The target was a bacterial recombinase family protein.

Target sequence: MLKYFIYCRKSTEEEERQILSIEAQLTELREYANREGLLIINEFTESKTAKEPGRPVFNQMVSEIEQGSAQDILAWNPDRLVRNSVDGGKIIYLVATGKIQSLKFPTLSK

Starting minibinder sequence: SEEDELEEFEKLLKKLIKRLKRLKKNGASESEITKILIILMMFYDKLKYRIREKKKNGGGDDSDDELIKVFQKLKKKLKKILR

Folding the sequences together gives this model.
Amino acid sequence: MLKYFIYCRKSTEEEERQILSIEAQLTELREYANREGLLIINEFTESKTAKEPGRPVFNQMVSEIEQGSAQDILAWNPDRLVRNSVDGGKIIYLVATGKIQSLKFPTLSK
Amino acid sequence: SEEDELEEFEKLLKKLIKRLKRLKKNGASESEITKILIILMMFYDKLKYRIREKKKNGGGDDSDDELIKVFQKLKKKLKKILR
């Protein structure tokens, strides 16, 4: 059975956009995981203010995937994972080296 | 060094192509492959944005242009593999 991490993020810059709150993302992803029979190992949530840039929780999740704790990521939308070229490169690296086996995004369905 | 970073980037993209070929050969669904391609295209868009901003601030160099060329070659190879 594939082991999944849930990752949720919303920044203060996104408050005026139609981006789900962290709680709403968690609710939707937990329901999706239950319907699809996904094994959730851990949930990573990242809420950032304009005063604290960066993605320390994302980086911790990447590190745990590199160590083999999980091989799969469930997130609401791909733009929750790829926020800049550096983070996108980290995901591509994990896919290319086989550390990530599956990515799931309920907004892309199927 | 910059040349070492470019070389490592090219190696990474070649690994990605090999993995995508293996996934398709082993029966990975179009959905699974499509999700990887979406991430790759988003990465490329962010990379182009970063390079453009770097040039505005006077920092752009030839290695940035080579990264774009390497990615464009990857994109062509991916279209060939998926069709």

All structures and binding effects described here are computational predictions, and none was measured.

## Candidate 1: L23F

Leu23, in binder helix 1, made no persistent contact with the target. Relative to the starting design, which served as the first reference, L23F gave a far poorer predicted binder. No bound arrangement was modelled reliably. The interface contacts did not explain this, although the larger ring may have disturbed the binder's own packing.

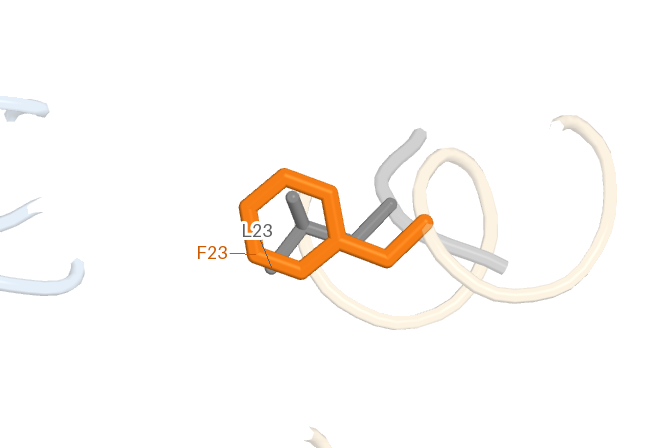
L23F, with no target residue near enough to draw; close-ups show old side chains in gray, new ones in orange and target residues in blue. These views use one predicted model apiece and draw its polar contacts as dashes; some don't hold up in repeat predictions, and the text doesn't count them.

## Candidate 2: K35F

Lys35, in binder helix 2, lay against target Lys104 and Phe105 and hydrogen-bonded to the backbone of Lys110. With K35F, the binder was expected to bind much worse. Its placement became uncertain, perhaps because a rigid ring fitted poorly where a flexible, polar-tipped chain had been.

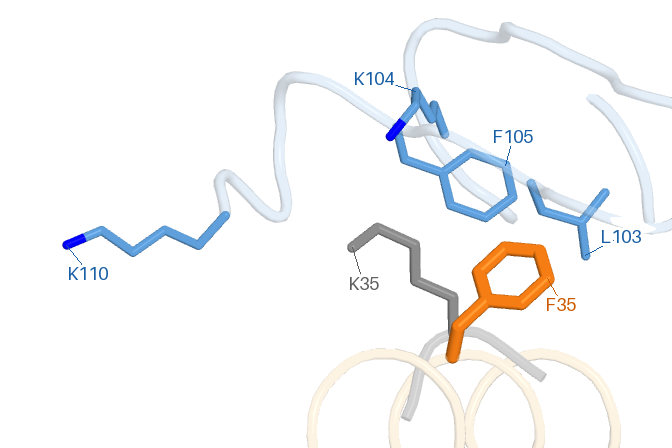
K35F superimposed on the reference pose, with target Leu103, Lys104, Phe105 and Lys110.

## Candidate 3: K15N

Lys15, in binder helix 1, rested on target Ala96. Introducing K15N sharply lowered the predicted affinity, and no dependable complex emerged. Asparagine is a poor helix former, and its short polar side chain may also have been ill-suited to the neighbouring alanine methyl group.

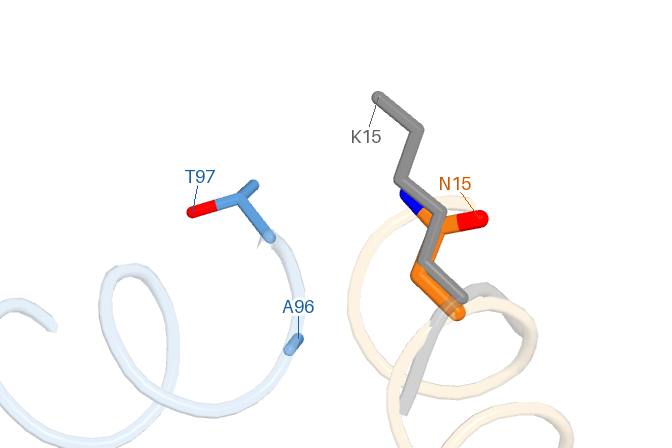
K15N beside target Ala96 and Thr97.

## Candidate 4: S31D

Ser31, in binder helix 2, hydrogen-bonded to the backbone of target Lys110. The modelled effect of S31D was to weaken binding. Asp31 kept no regular target contact, and binder Lys35 also lost its bond to Lys110. A carboxylate cannot donate a hydrogen bond as a hydroxyl can, and it may have been unfavourable near the end of the target chain.

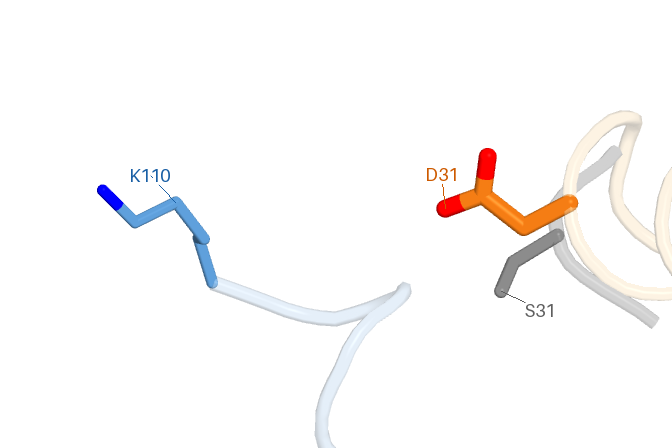
S31D near target Lys110.

## Candidate 5: R50T

Arg50, in binder helix 2, formed a hydrogen bond with target Ser85. Compared with the reference, R50T made a much poorer binder in the prediction. The model could not settle on a binding mode. Threonine was probably too short to reach Ser85, and its branched side chain is less suited to a helix.

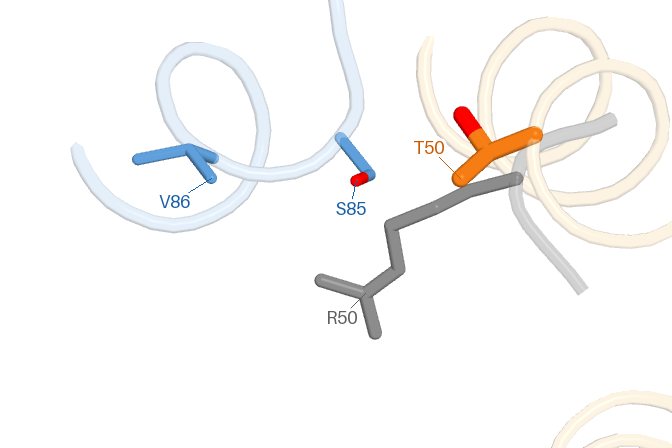
R50T with target Ser85 and Val86.

## Candidate 6: K15A

The mutation K15A shortened the binder lysine that lay on target Ala96. With this change, the binder was predicted to bind better, and the candidate became the reference. Ala15 only grazed Ala96, and the hydrogen bonds from binder Ser31 and Lys35 to the target Lys110 backbone disappeared, so added contacts did not account for the gain. Alanine's strong helix preference could explain the contrast with asparagine. The lysine contact and the Lys110 bonds both appeared dispensable.

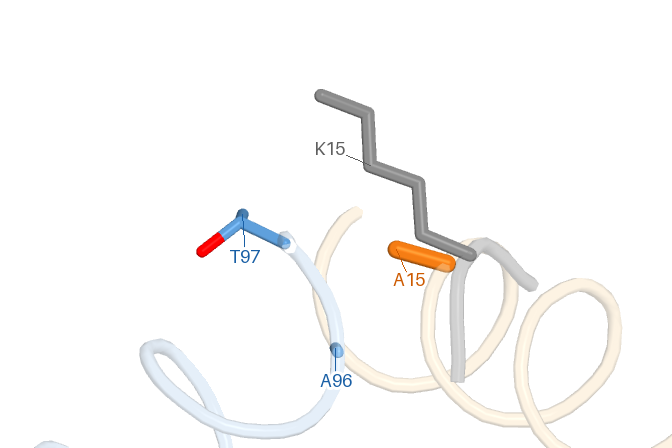
K15A beside target Ala96 and Thr97.

## Candidate 7: L16I

In the new reference, Leu16 of binder helix 1 touched only target Ala96. Introducing L16I raised the computed affinity, and the mutation was carried forward with K15A. Ile16 contacted Ile92 and Val95 as well as Ala96. Branching closer to the backbone probably let it fit this nonpolar face of the target helix more closely.

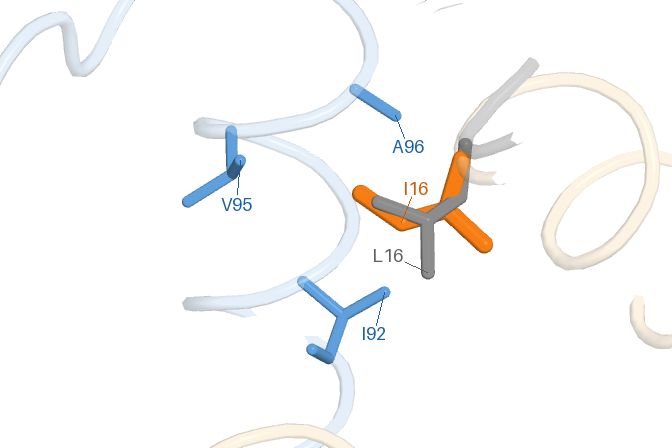
L16I with target Ile92, Val95 and Ala96.

## Candidate 8: F43H

Phe43, in binder helix 2, covered target Ser85, Gly88, Gly89 and Ile92. The predicted effect of F43H was to weaken binding severely, with no trustworthy pose remaining. Glycines leave a shallow hollow on a helix surface that a flat, nonpolar ring can fill. The smaller, polar imidazole was presumably a poor substitute.

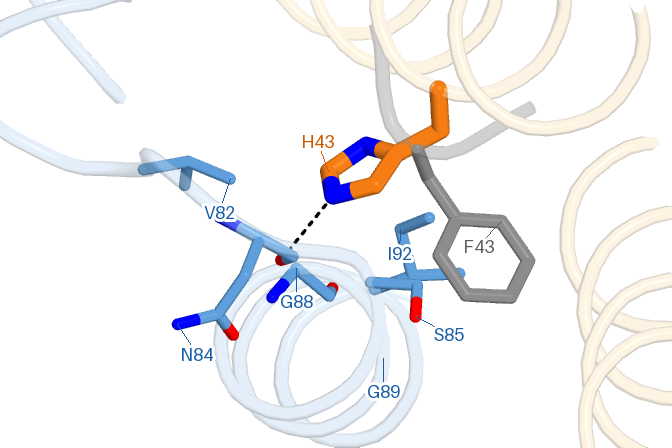
F43H with target Ser85, Gly88, Gly89 and Ile92.

## Candidate 9: K75I

Lys75, in binder helix 3, had no lasting contact with the target. Relative to the reference, K75I yielded a far poorer predicted binder. Its position on the target was unresolved. The contacts offered no explanation, though the loss of a charged, helix-favouring residue might have affected the binder's fold.

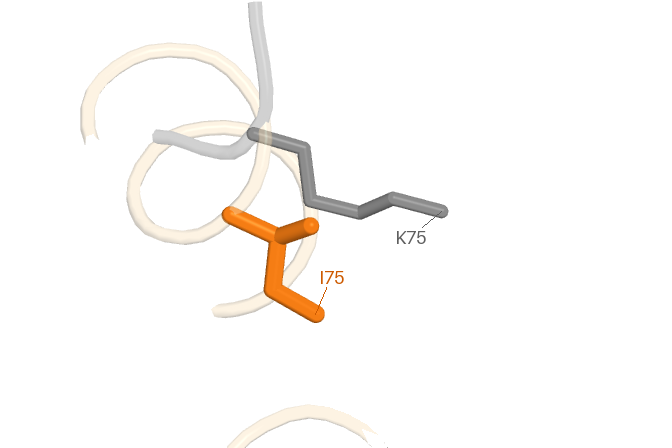
K75I superimposed on the reference pose, with no target residue near enough to draw.

## Candidate 10: M42L

Met42, in binder helix 2, sat against target Pro78, Asp79 and Val82. Once M42L was made, the binder was expected to bind better, and the reference became K15A+L16I+M42L. Leu42 kept the same partners, while binder Ile39 lost contact with target Ile91. The contacts alone did not explain the gain, but the less flexible leucine may have covered Pro78 and Val82 at a lower entropic cost.

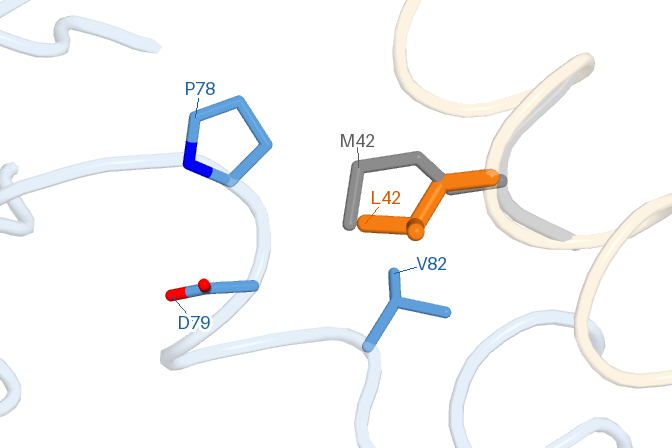
M42L with target Pro78, Asp79 and Val82.

## Candidate 11: K35F

K35F was tested again in the current reference, where binder Lys35 lay close to the like charge of target Lys104. Introducing it greatly lowered the predicted affinity. As before, no credible complex was obtained. Any relief of charge repulsion was apparently outweighed by the cost of replacing lysine with a bulky nonpolar group.

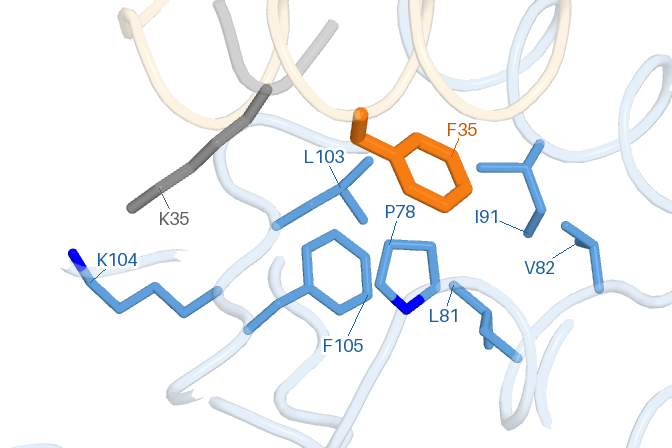
K35F with nearby target residues, including Val82, Leu103, Lys104 and Phe105.

## Candidate 12: K46F

Lys46, in binder helix 2, ran along target Arg83, Asn84 and Ser85, where a loop enters a helix. The computed effect of K46F was a large weakening of binding. The binder could not be placed with confidence. This polar stretch probably accommodated a flexible, charged chain more readily than a hydrophobic ring.

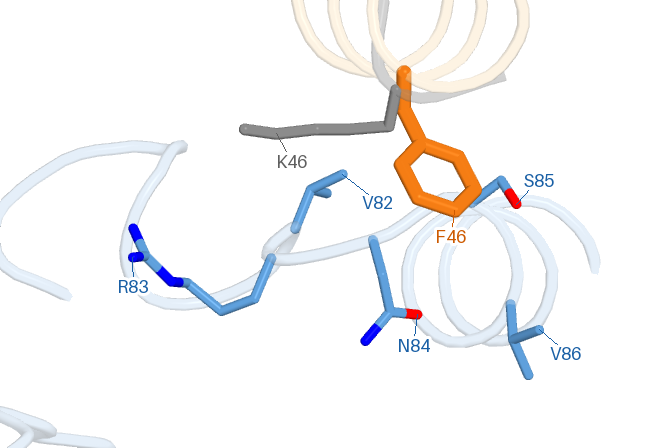
K46F superimposed on the reference pose, with target Arg83, Asn84 and Ser85.

## Candidate 13: I36M

Ile36, in binder helix 2, was in contact with target Val95. Against the reference, I36M produced a much poorer predicted binder, and its docking was uncertain. Because methionine is also nonpolar, shape seemed the likelier cause: a longer, unbranched chain may not have reproduced the compact fit against valine.

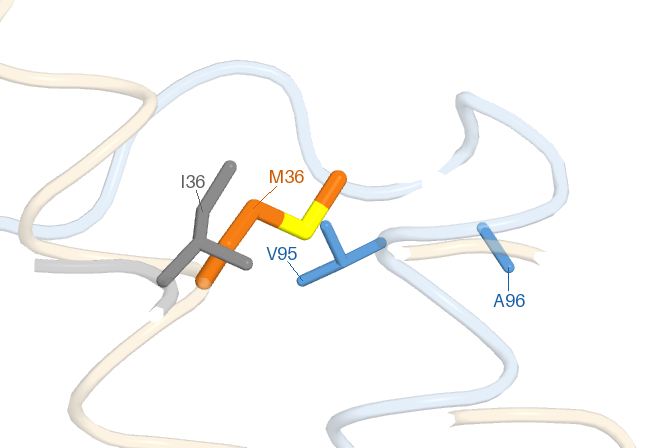
I36M superimposed on the reference pose, with target Val95 and Ala96.

## Candidate 14: F43S

F43S removed the binder ring that spanned target Ser85, Gly88, Gly89 and Ile92. With this mutation, the binder was predicted to bind far worse. Ser43 touched only Ser85. Binder Lys46 and Leu47 lost contact with Ser85, and Ile16 with Val95. In exchange, Lys46 formed a salt bridge with target Asp79, Lys35 reached Leu103, and Ile39 reached Ile92. These gains apparently could not compensate for leaving the glycine surface uncovered.

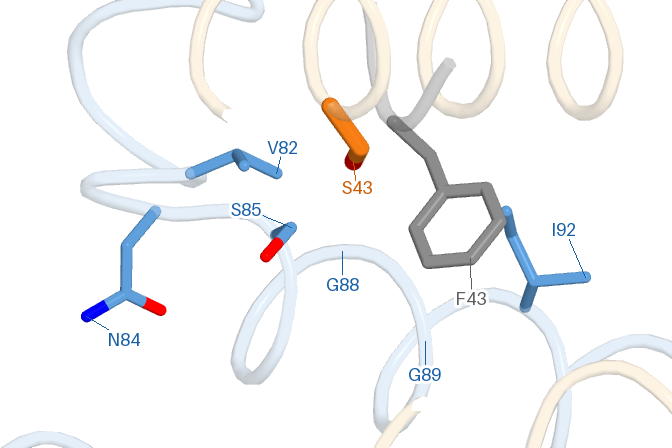
F43S with target Ser85, Gly88, Gly89 and Ile92.

## Candidate 15: F43H

F43H was revisited with M42L present, again replacing the binder phenylalanine over target Ser85, Gly88, Gly89 and Ile92. Introducing it lowered the modelled affinity steeply and left no reliable pose. Together, the histidine and serine results suggested that this site needed a large nonpolar side chain, and that aromaticity alone was insufficient.

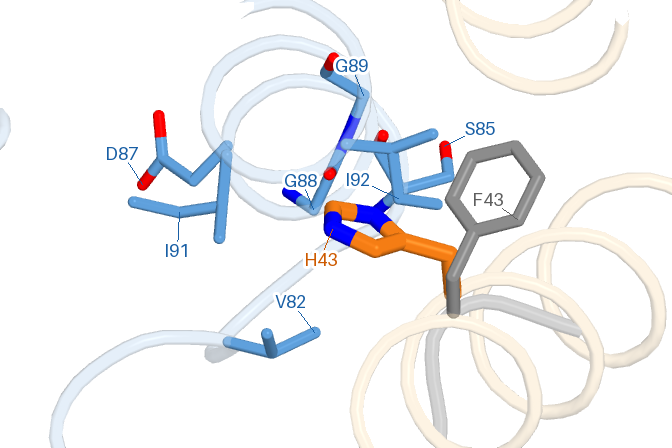
F43H superimposed on the reference pose, with target Ser85, Gly88, Gly89 and Ile92.

## Candidate 16: I39V

In the reference, Ile39 of binder helix 2 leaned on target Val82. I39V left predicted binding about as it was, and the mutation was not retained. Val39 contacted Leu103 and Phe105 instead, and binder Lys35 was no longer close to target Lys104. This hydrophobic region seemed to offer alternative partners for a slightly smaller branched residue, with no clear net benefit.

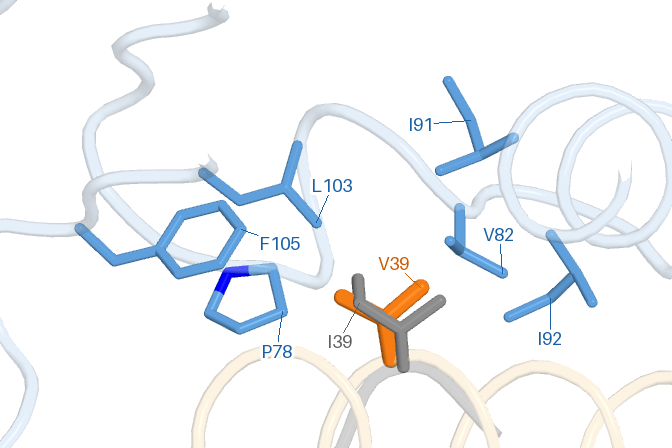
I39V with surrounding target residues, including Val82, Leu103 and Phe105.

## Candidate 17: K35L

K35L placed an aliphatic side chain where binder Lys35 approached the positive charge of target Lys104. Relative to the reference, it gave a far poorer predicted binder. No well-defined complex was found. Since leucine fared like phenylalanine, ring bulk was unlikely to be the whole explanation, and lysine's polarity or flexibility probably mattered.

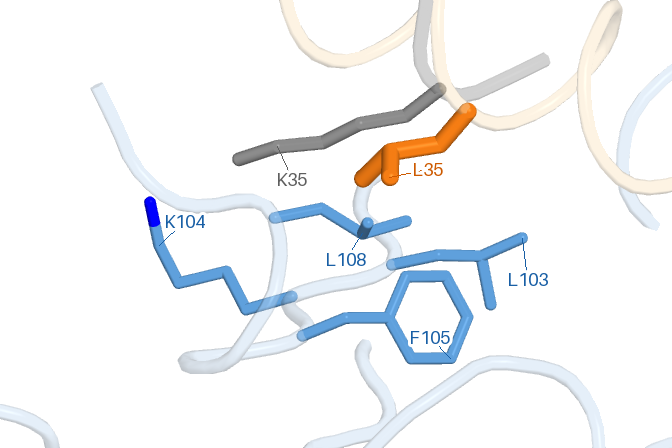
K35L with target Leu103, Lys104, Phe105 and Leu108.

## Resulting design and target preferences

The best design was K15A+L16I+M42L. It was predicted to bind far better than the starting design, and its interface was modelled with confidence.

Final sequence: SEEDELEEFEKLLKAIIKRLKRLKKNGASESEITKILIILMLFYDKLKYRIREKKKNGGGDDSDDELIKVFQKLKKKLKKILR

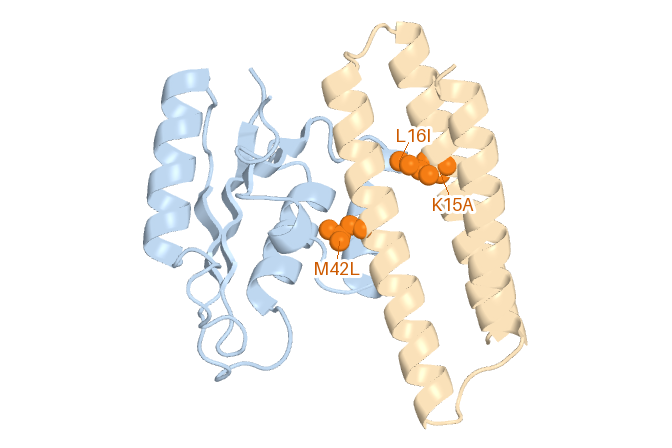
The final complex, with the target in pale blue, the binder in pale orange and the side chains of K15A+L16I+M42L as orange spheres.

The predictions favoured a nonpolar interface presented by binder helices 1 and 2. Phe43 covered the target's Gly88 and Gly89 surface, while Leu12, Ile16, Ile36 and Leu40 lined the patch formed by target Ile92, Tyr93, Val95 and Ala96. Binder Ile38, Ile39 and Leu42 covered the region around target Pro78 and Val82. Compact, branched side chains were preferred: isoleucine at binder positions 16 and 36, leucine at 42, and either isoleucine or valine at 39. At position 15, small, helix-forming alanine was favoured.

Around this core, the models favoured long, basic binder residues: Lys35 beside the target strand, Lys46 along target Arg83 to Ser85, and Arg50 hydrogen-bonded to Ser85. Binder Arg19, which bonded to the target Val95 backbone, was not varied.

The predictions argued against smaller polar residues at binder position 43, hydrophobic replacements at 35 or 46, methionine at 36, threonine at 50, asparagine at 15 and aspartate at 31. They also disfavoured L23F and K75I, so positions without target contacts could not be assumed free to change.